Substitutions in a Minibinder Against an Acinetobacter YbjN Domain-Containing Protein

The target was a YbjN domain-containing protein from Acinetobacter.

Target sequence: MGMNIAGCIVKKVITSQYDLEELFGAELEFQGDISFAEACDLERDENTIDVYCNAVGCLIIYHAGQSYDVSDVKEDIIQFVLFSLANSYFFEQYHEGKLQRRYMTVNGEVHEDEGTGVLQEGDDVEAIVKQLLDDFLEEPIAKQLDQLELQRYAFIEQDQDDEGDEIDTTPKLPH

Starting binder sequence: MSEEEKEEKRERLVKTLTDAAEKVVENDEDVPEYEGAEFPILYYLGFTREDVDELREFFREAVEELRRERGR

Structure prediction before any mutation:
Amino acid sequence: MGMNIAGCIVKKVITSQYDLEELFGAELEFQGDISFAEACDLERDENTIDVYCNAVGCLIIYHAGQSYDVSDVKEDIIQFVLFSLANSYFFEQYHEGKLQRRYMTVNGEVHEDEGTGVLQEGDDVEAIVKQLLDDFLEEPIAKQLDQLELQRYAFIEQDQDDEGDEIDTTPKLPH
Amino acid sequence: MSEEEKEEKRERLVKTLTDAAEKVVENDEDVPEYEGAEFPILYYLGFTREDVDELREFFREAVEELRRERGR
């Protein structure tokens, strides 16, 4: 059974919600502690992120259908999508803001293969991400994921897109 | 990404998605709940939301057409 999540692993000390808000460039609302199983639930709210931080860095998990621009992060960071239901995987690793490895498959077919380092064709992307998780955070997390507790945050939405929700007399969200 | 690079990547994706649609119908599988779950990773290739929506619709239509042809 494979995972169906997106996320990143960042080697940056995060000690507060404000640090997270700075990282994502957006306001967040803490919603509580959740289990790793809840973080991997494909039916989860798409507008949330789940965060585990230690003294070295953070694992951040979000809905497999979400992406966030991490190009401004200067710390070492890995961005990934593990989507076993469609045999599709994405991996991108930056060192000091420079791309070191990009690897992507769609329906088992390699579509991106740039840089050097981890991941050859046929490699188990999920297994590689788990190895790097332990290396990045300097903690044996991967074998204890079932027991991992994460903090869930929701993005505070301030924009409407153009999908037609223009006329609304309900109270606006506070700024 | 140049217009030419984007078109080349799109052509490769159309072929991959056509193959995926054939597998969905051949195996009598459900299309994932958010329809073509492999589409979110396309943002990492530099596609816009509009591009992704077009590819998602292409995939959905391909599955529907194949099902009608095969009585599924």

All structures here were modelled, and every statement about binding is a prediction from those models, not a measurement.

The first candidate combined L13G and Y43I. Binder L13, in helix 1, had rested against target H111, while Y43, in helix 2, only grazed target S67. The candidate ranked far worse, and the starting design remained the template. No reliable pose emerged. Glycine removes a packing side chain and tends to destabilize helices, but Y43I may have contributed too.

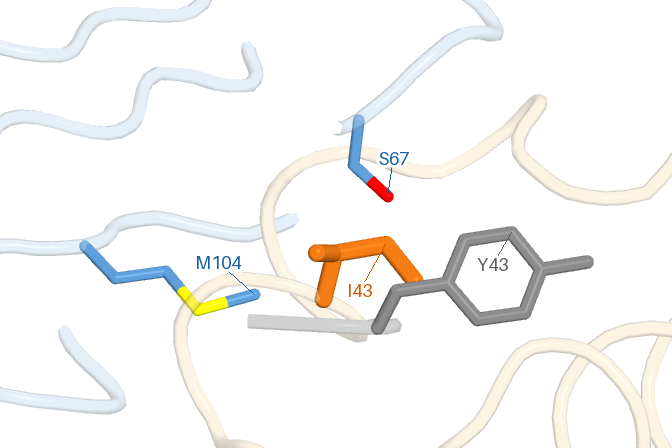
Y43I overlaid on the template's pose near target S67 and M104, with the old side chain gray, the new one orange and target residues blue. These views use one predicted model apiece and draw its polar contacts as dashes; the discussion ignores those that don't recur across predictions.

The second candidate paired L13M, at the same H111 contact, with I41L, where isoleucine had packed against target V81, S88, F90 and M104. Predicted affinity rose, and this became the template. M13 reached V106 as well as H111, and L41 kept all its predecessor's partners except S88. Either hydrophobic replacement may have fitted the target's strands better.

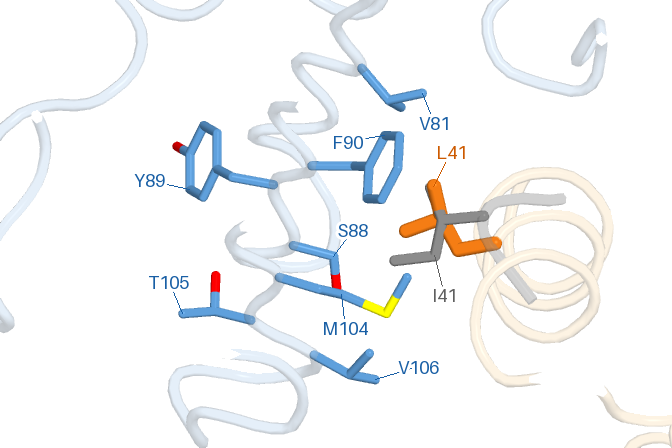
I41L with target V81, S88, F90 and M104.

Next came A37G, in helix 2, where alanine had touched target F83. Computed binding went down sharply, and the substitution was dropped. The model could not place the binder with confidence. Losing the methyl group probably cost both a nonpolar contact and some helix stability.

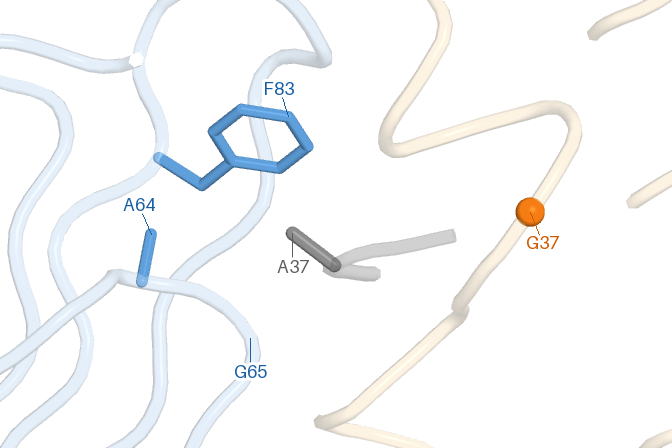
A37G overlaid on the template's pose near target A64, G65 and F83.

R49N altered a helix 3 residue that had no lasting contact with the target. Predicted affinity held level, and the template was retained. Asparagine found no steady partner either, consistent with a position outside the interface.

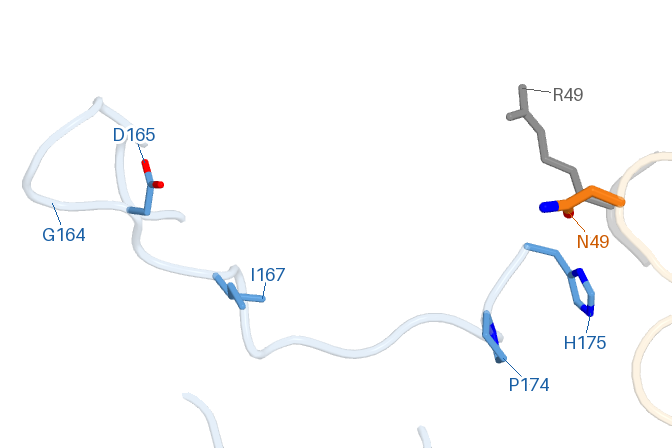
R49N with target D165, I167, P174 and H175.

A37I also replaced the alanine beside target F83. This candidate ranked better and was carried forward. Isoleucine kept F83 and added target H63, A64 and G65, suggesting that it filled space alanine had left empty. Elsewhere, binder E38 gained a hydrogen bond to target S88, while binder K9 lost its salt bridge to target E112.

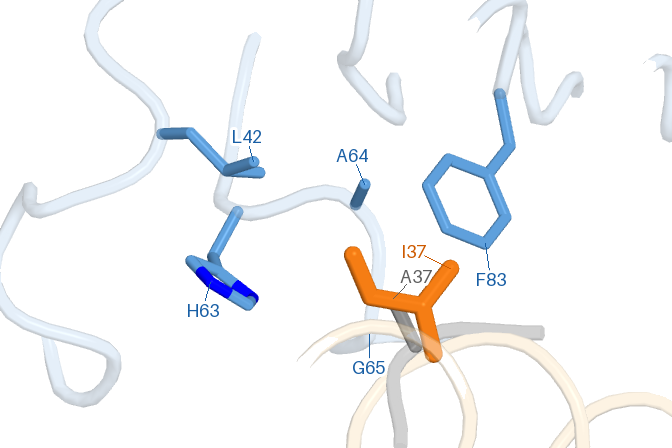
A37I with target H63, A64, G65 and F83.

E38L and R56K were tried together. Besides its bond to S88, E38 had packed against target V106; R56, in helix 3, had no steady partner. Computed binding went up, and both substitutions entered the template. L38 kept only the V106 contact, and K56 stayed clear of the target. Leucine may suit a neighboring valine better than a charged carboxylate does, although its effect was not isolated.

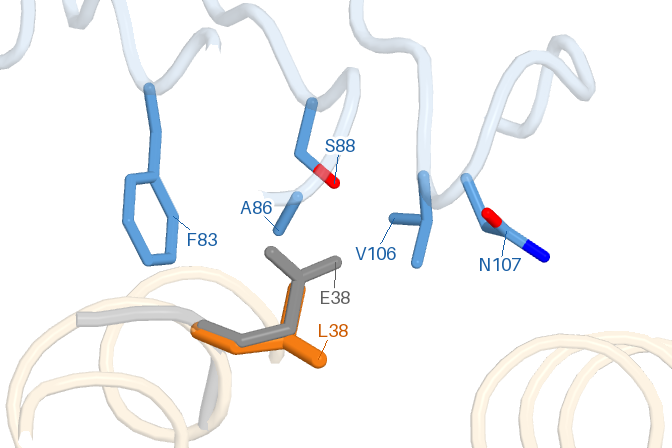
E38L with target S88 and V106.

The following candidate carried L41I and Y44P. L41 had lain against target V81, F90 and M104, while Y44 touched S67, F90 and M104 and hydrogen-bonded to Q79. The pair ranked worse and was set aside. I41 lacked the F90 contact, and P44 reached only F90 and R102. Proline probably strained helix 2, though reversing the earlier substitution at 41 could also have mattered.

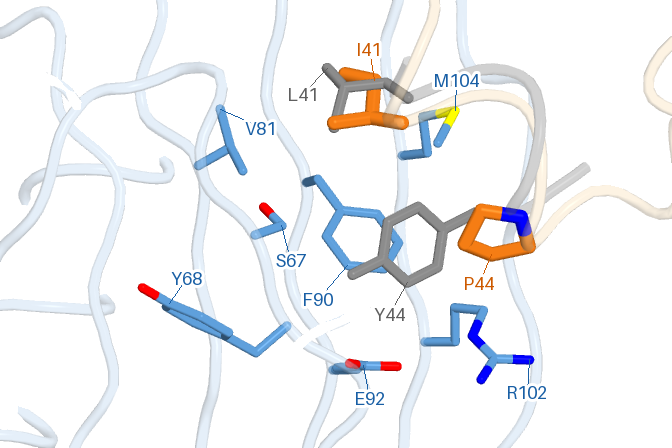
Y44P and L41I with target V81, F90, R102 and M104.

Y44R alone replaced that same tyrosine, with its Q79 bond and surrounding packing. The ranking hardly moved, so the template kept tyrosine. Arginine touched only target F90. The contacts did not explain why so much could be lost at no apparent cost.

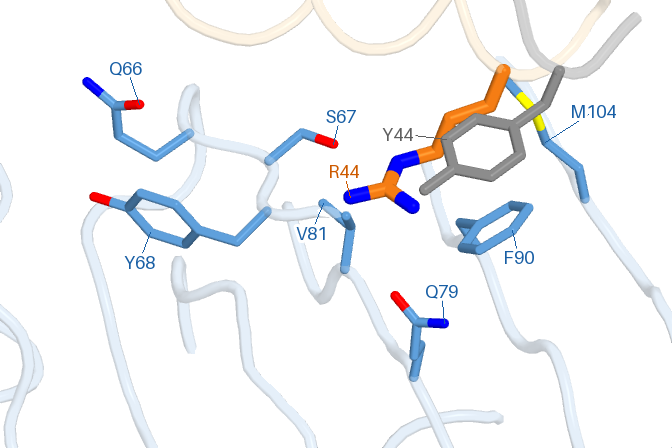
Y44R with target S67, Q79, F90 and M104.

I37L exchanged the isoleucine lying against target H63, A64, G65 and F83 for its isomer. Predicted affinity fell, and I37 stayed. Leucine kept F83 but traded the loop contacts for target N4 and L85. Since the two side chains are the same size, isoleucine's branch near the backbone probably matched this site better.

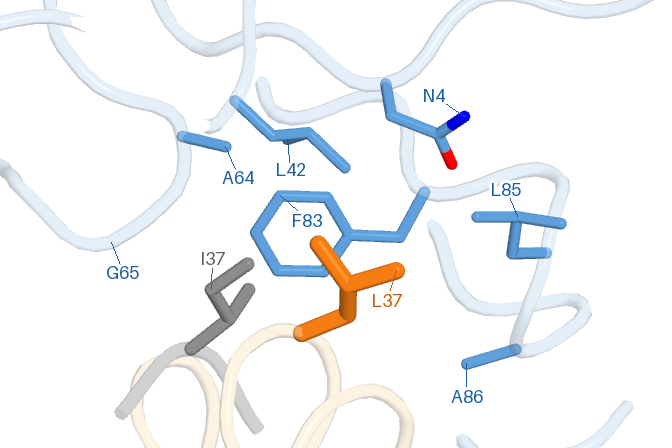
I37L with target N4, A64, G65, F83 and L85.

Y43F removed the hydroxyl from a tyrosine that made no steady target contact. Computed binding was essentially unchanged, and the substitution was not adopted. Phenylalanine was equally unengaged, so the hydroxyl appeared dispensable.

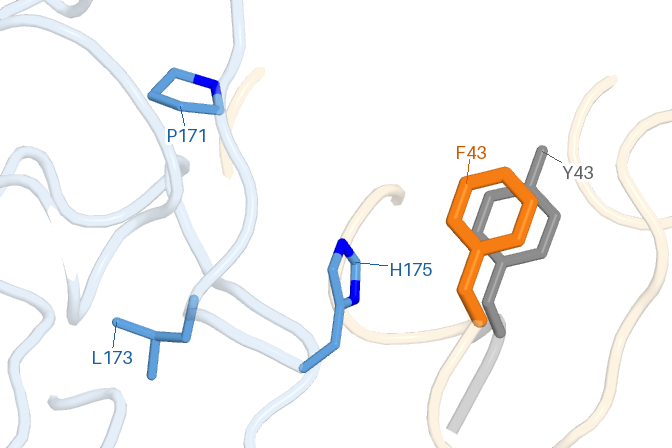
Y43F with target P171, L173 and H175.

V31W and L38F introduced two aromatic rings into helix 2. V31 had no regular target partner, and L38 had touched target V106. The combination was expected to reduce affinity greatly and was discarded. F38 still met V106, W31 engaged nothing on the target, and binder Y44 lost target M104. Either ring might have crowded the fold or the interface, but these modest contact changes did not account for so large a drop.

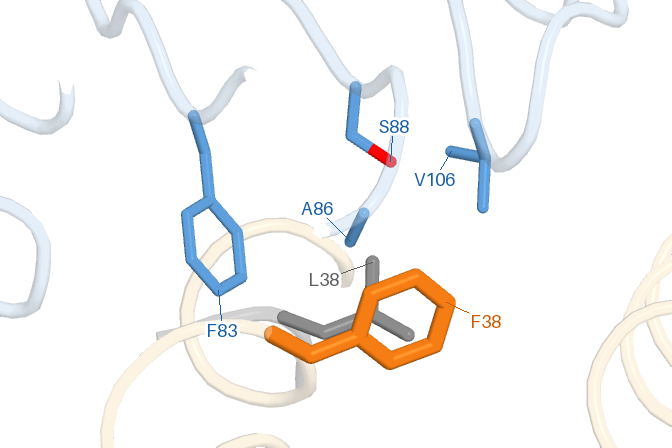
L38F with target F83, A86, S88 and V106.

E29M changed a binder loop residue that had made no consistent contact with the target. Predicted affinity rose, making this the template. Methionine settled against target L85 and A86, a nonpolar patch likely to favor it over glutamate. Binder Y34 also gained target F83, and Y44 now reached R102, although M13 lost V106.

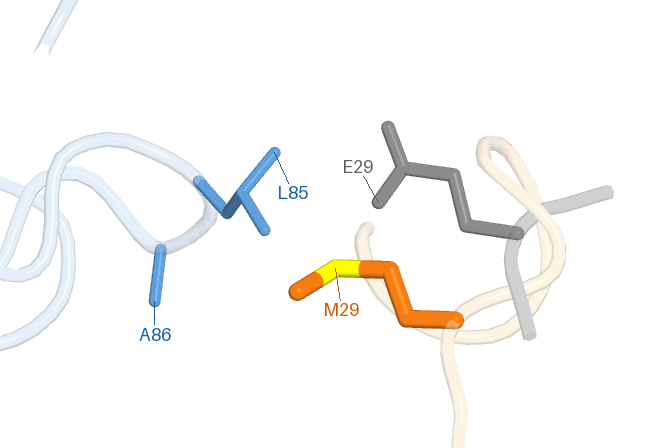
E29M with target L85 and A86.

I37L and Y44R were then combined. I37 had still touched target H63, A64, G65 and F83. In this template, Y44 packed against target F90, E92, R102 and P171 and hydrogen-bonded to E92 and the Y68 backbone. The candidate ranked worse, leaving the template intact. L37 again abandoned the H63–G65 loop, while R44 touched F90 and bonded to the Q66 backbone. I37L had been unfavorable alone and might explain the decline by itself.

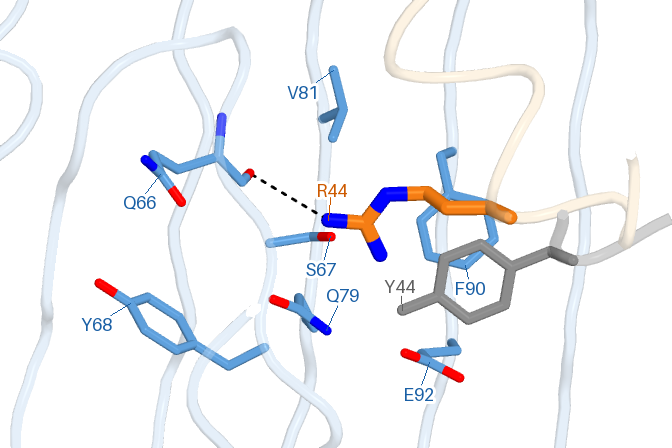
Y44R with target Q66, Y68, F90 and E92.

Another candidate joined A20S with P40R. A20 had rested on target N107, and P40 had just brushed target T169. Computed binding went down steeply, and neither was kept. S20 added a hydrogen bond to N107, and R40 formed a salt bridge with target E46 and bonded to the G65 backbone. However, binder M29, L38 and L41 lost target L85, V106 and F90, respectively. The new polar bonds apparently could not repay the disturbed hydrophobic packing.

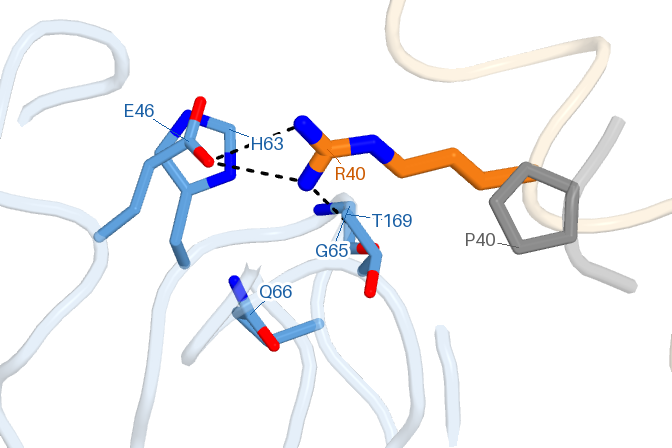
P40R with target E46, G65 and T169.

R12K was tested with Y44R. R12 had packed against target H111 and hydrogen-bonded to both it and the V110 backbone, while Y44 had its contacts around F90 and E92. Predicted affinity fell, so the template stood. K12 lost the hydrogen bond to H111, and position 44 was left with F90 packing and a backbone bond to R102. Either loss could have been responsible.

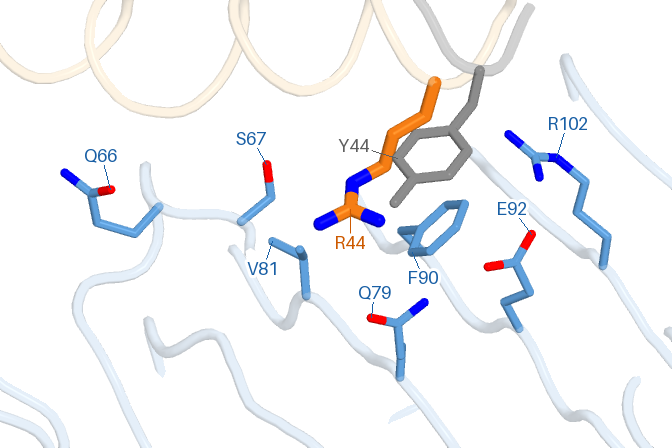
Y44R with target F90, E92 and R102.

D19K was also paired with Y44R, replacing an aspartate that skimmed target N107 along with the tyrosine bonded to target E92 and Y68. The pair was expected to reduce affinity and was not retained. K19 gained a salt bridge to target E109, but R44 touched only F90 and P174. Tyrosine may have mattered more in this template than when Y44R was tolerated alone, though no candidate tested that separately.

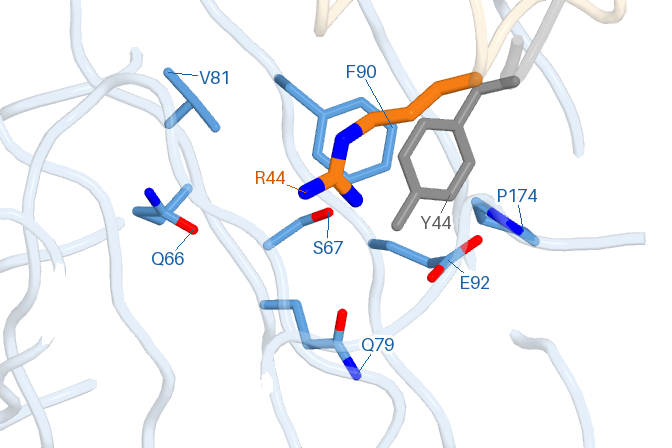
Y44R with target F90, E92 and P174.

The best design was therefore the template established by E29M, which also carried L13M, A37I, E38L, I41L and R56K. It ranked far better than the starting design, and its interface was modelled with confidence.

Final binder sequence: MSEEEKEEKRERMVKTLTDAAEKVVENDMDVPEYEGILFPLLYYLGFTREDVDELKEFFREAVEELRRERGR

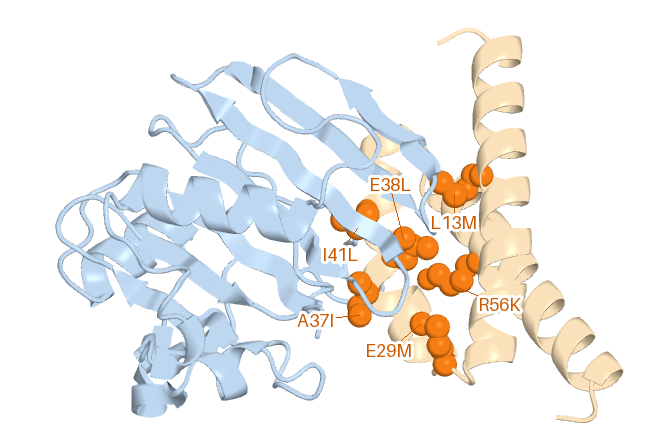
The final complex, with the target pale blue, the binder pale orange and side chains that differ from the start as orange spheres.

Overall, the predictions favored well-fitted hydrophobic packing across the target's strands and adjoining loops. The clearest preferences were isoleucine at binder position 37, between target F83 and the H63–G65 loop, and methionine at 29, against L85 and A86. Leucines at 38 and 41 covered target V106, V81, F90 and M104, and M13 met H111, although each arrived with a second substitution. Binder Y34 and L45 extended the packing, while R12, T16 and Y44 supplied hydrogen bonds around target H111 and E92. Positions 43 and 49 tolerated the single substitutions tried.

The predictions argued against glycine or leucine at 37 and, less directly, against glycine at 13, proline at 44 and paired bulky aromatics at 31 and 38. They also disfavored new salt bridges that came with a loss of existing packing.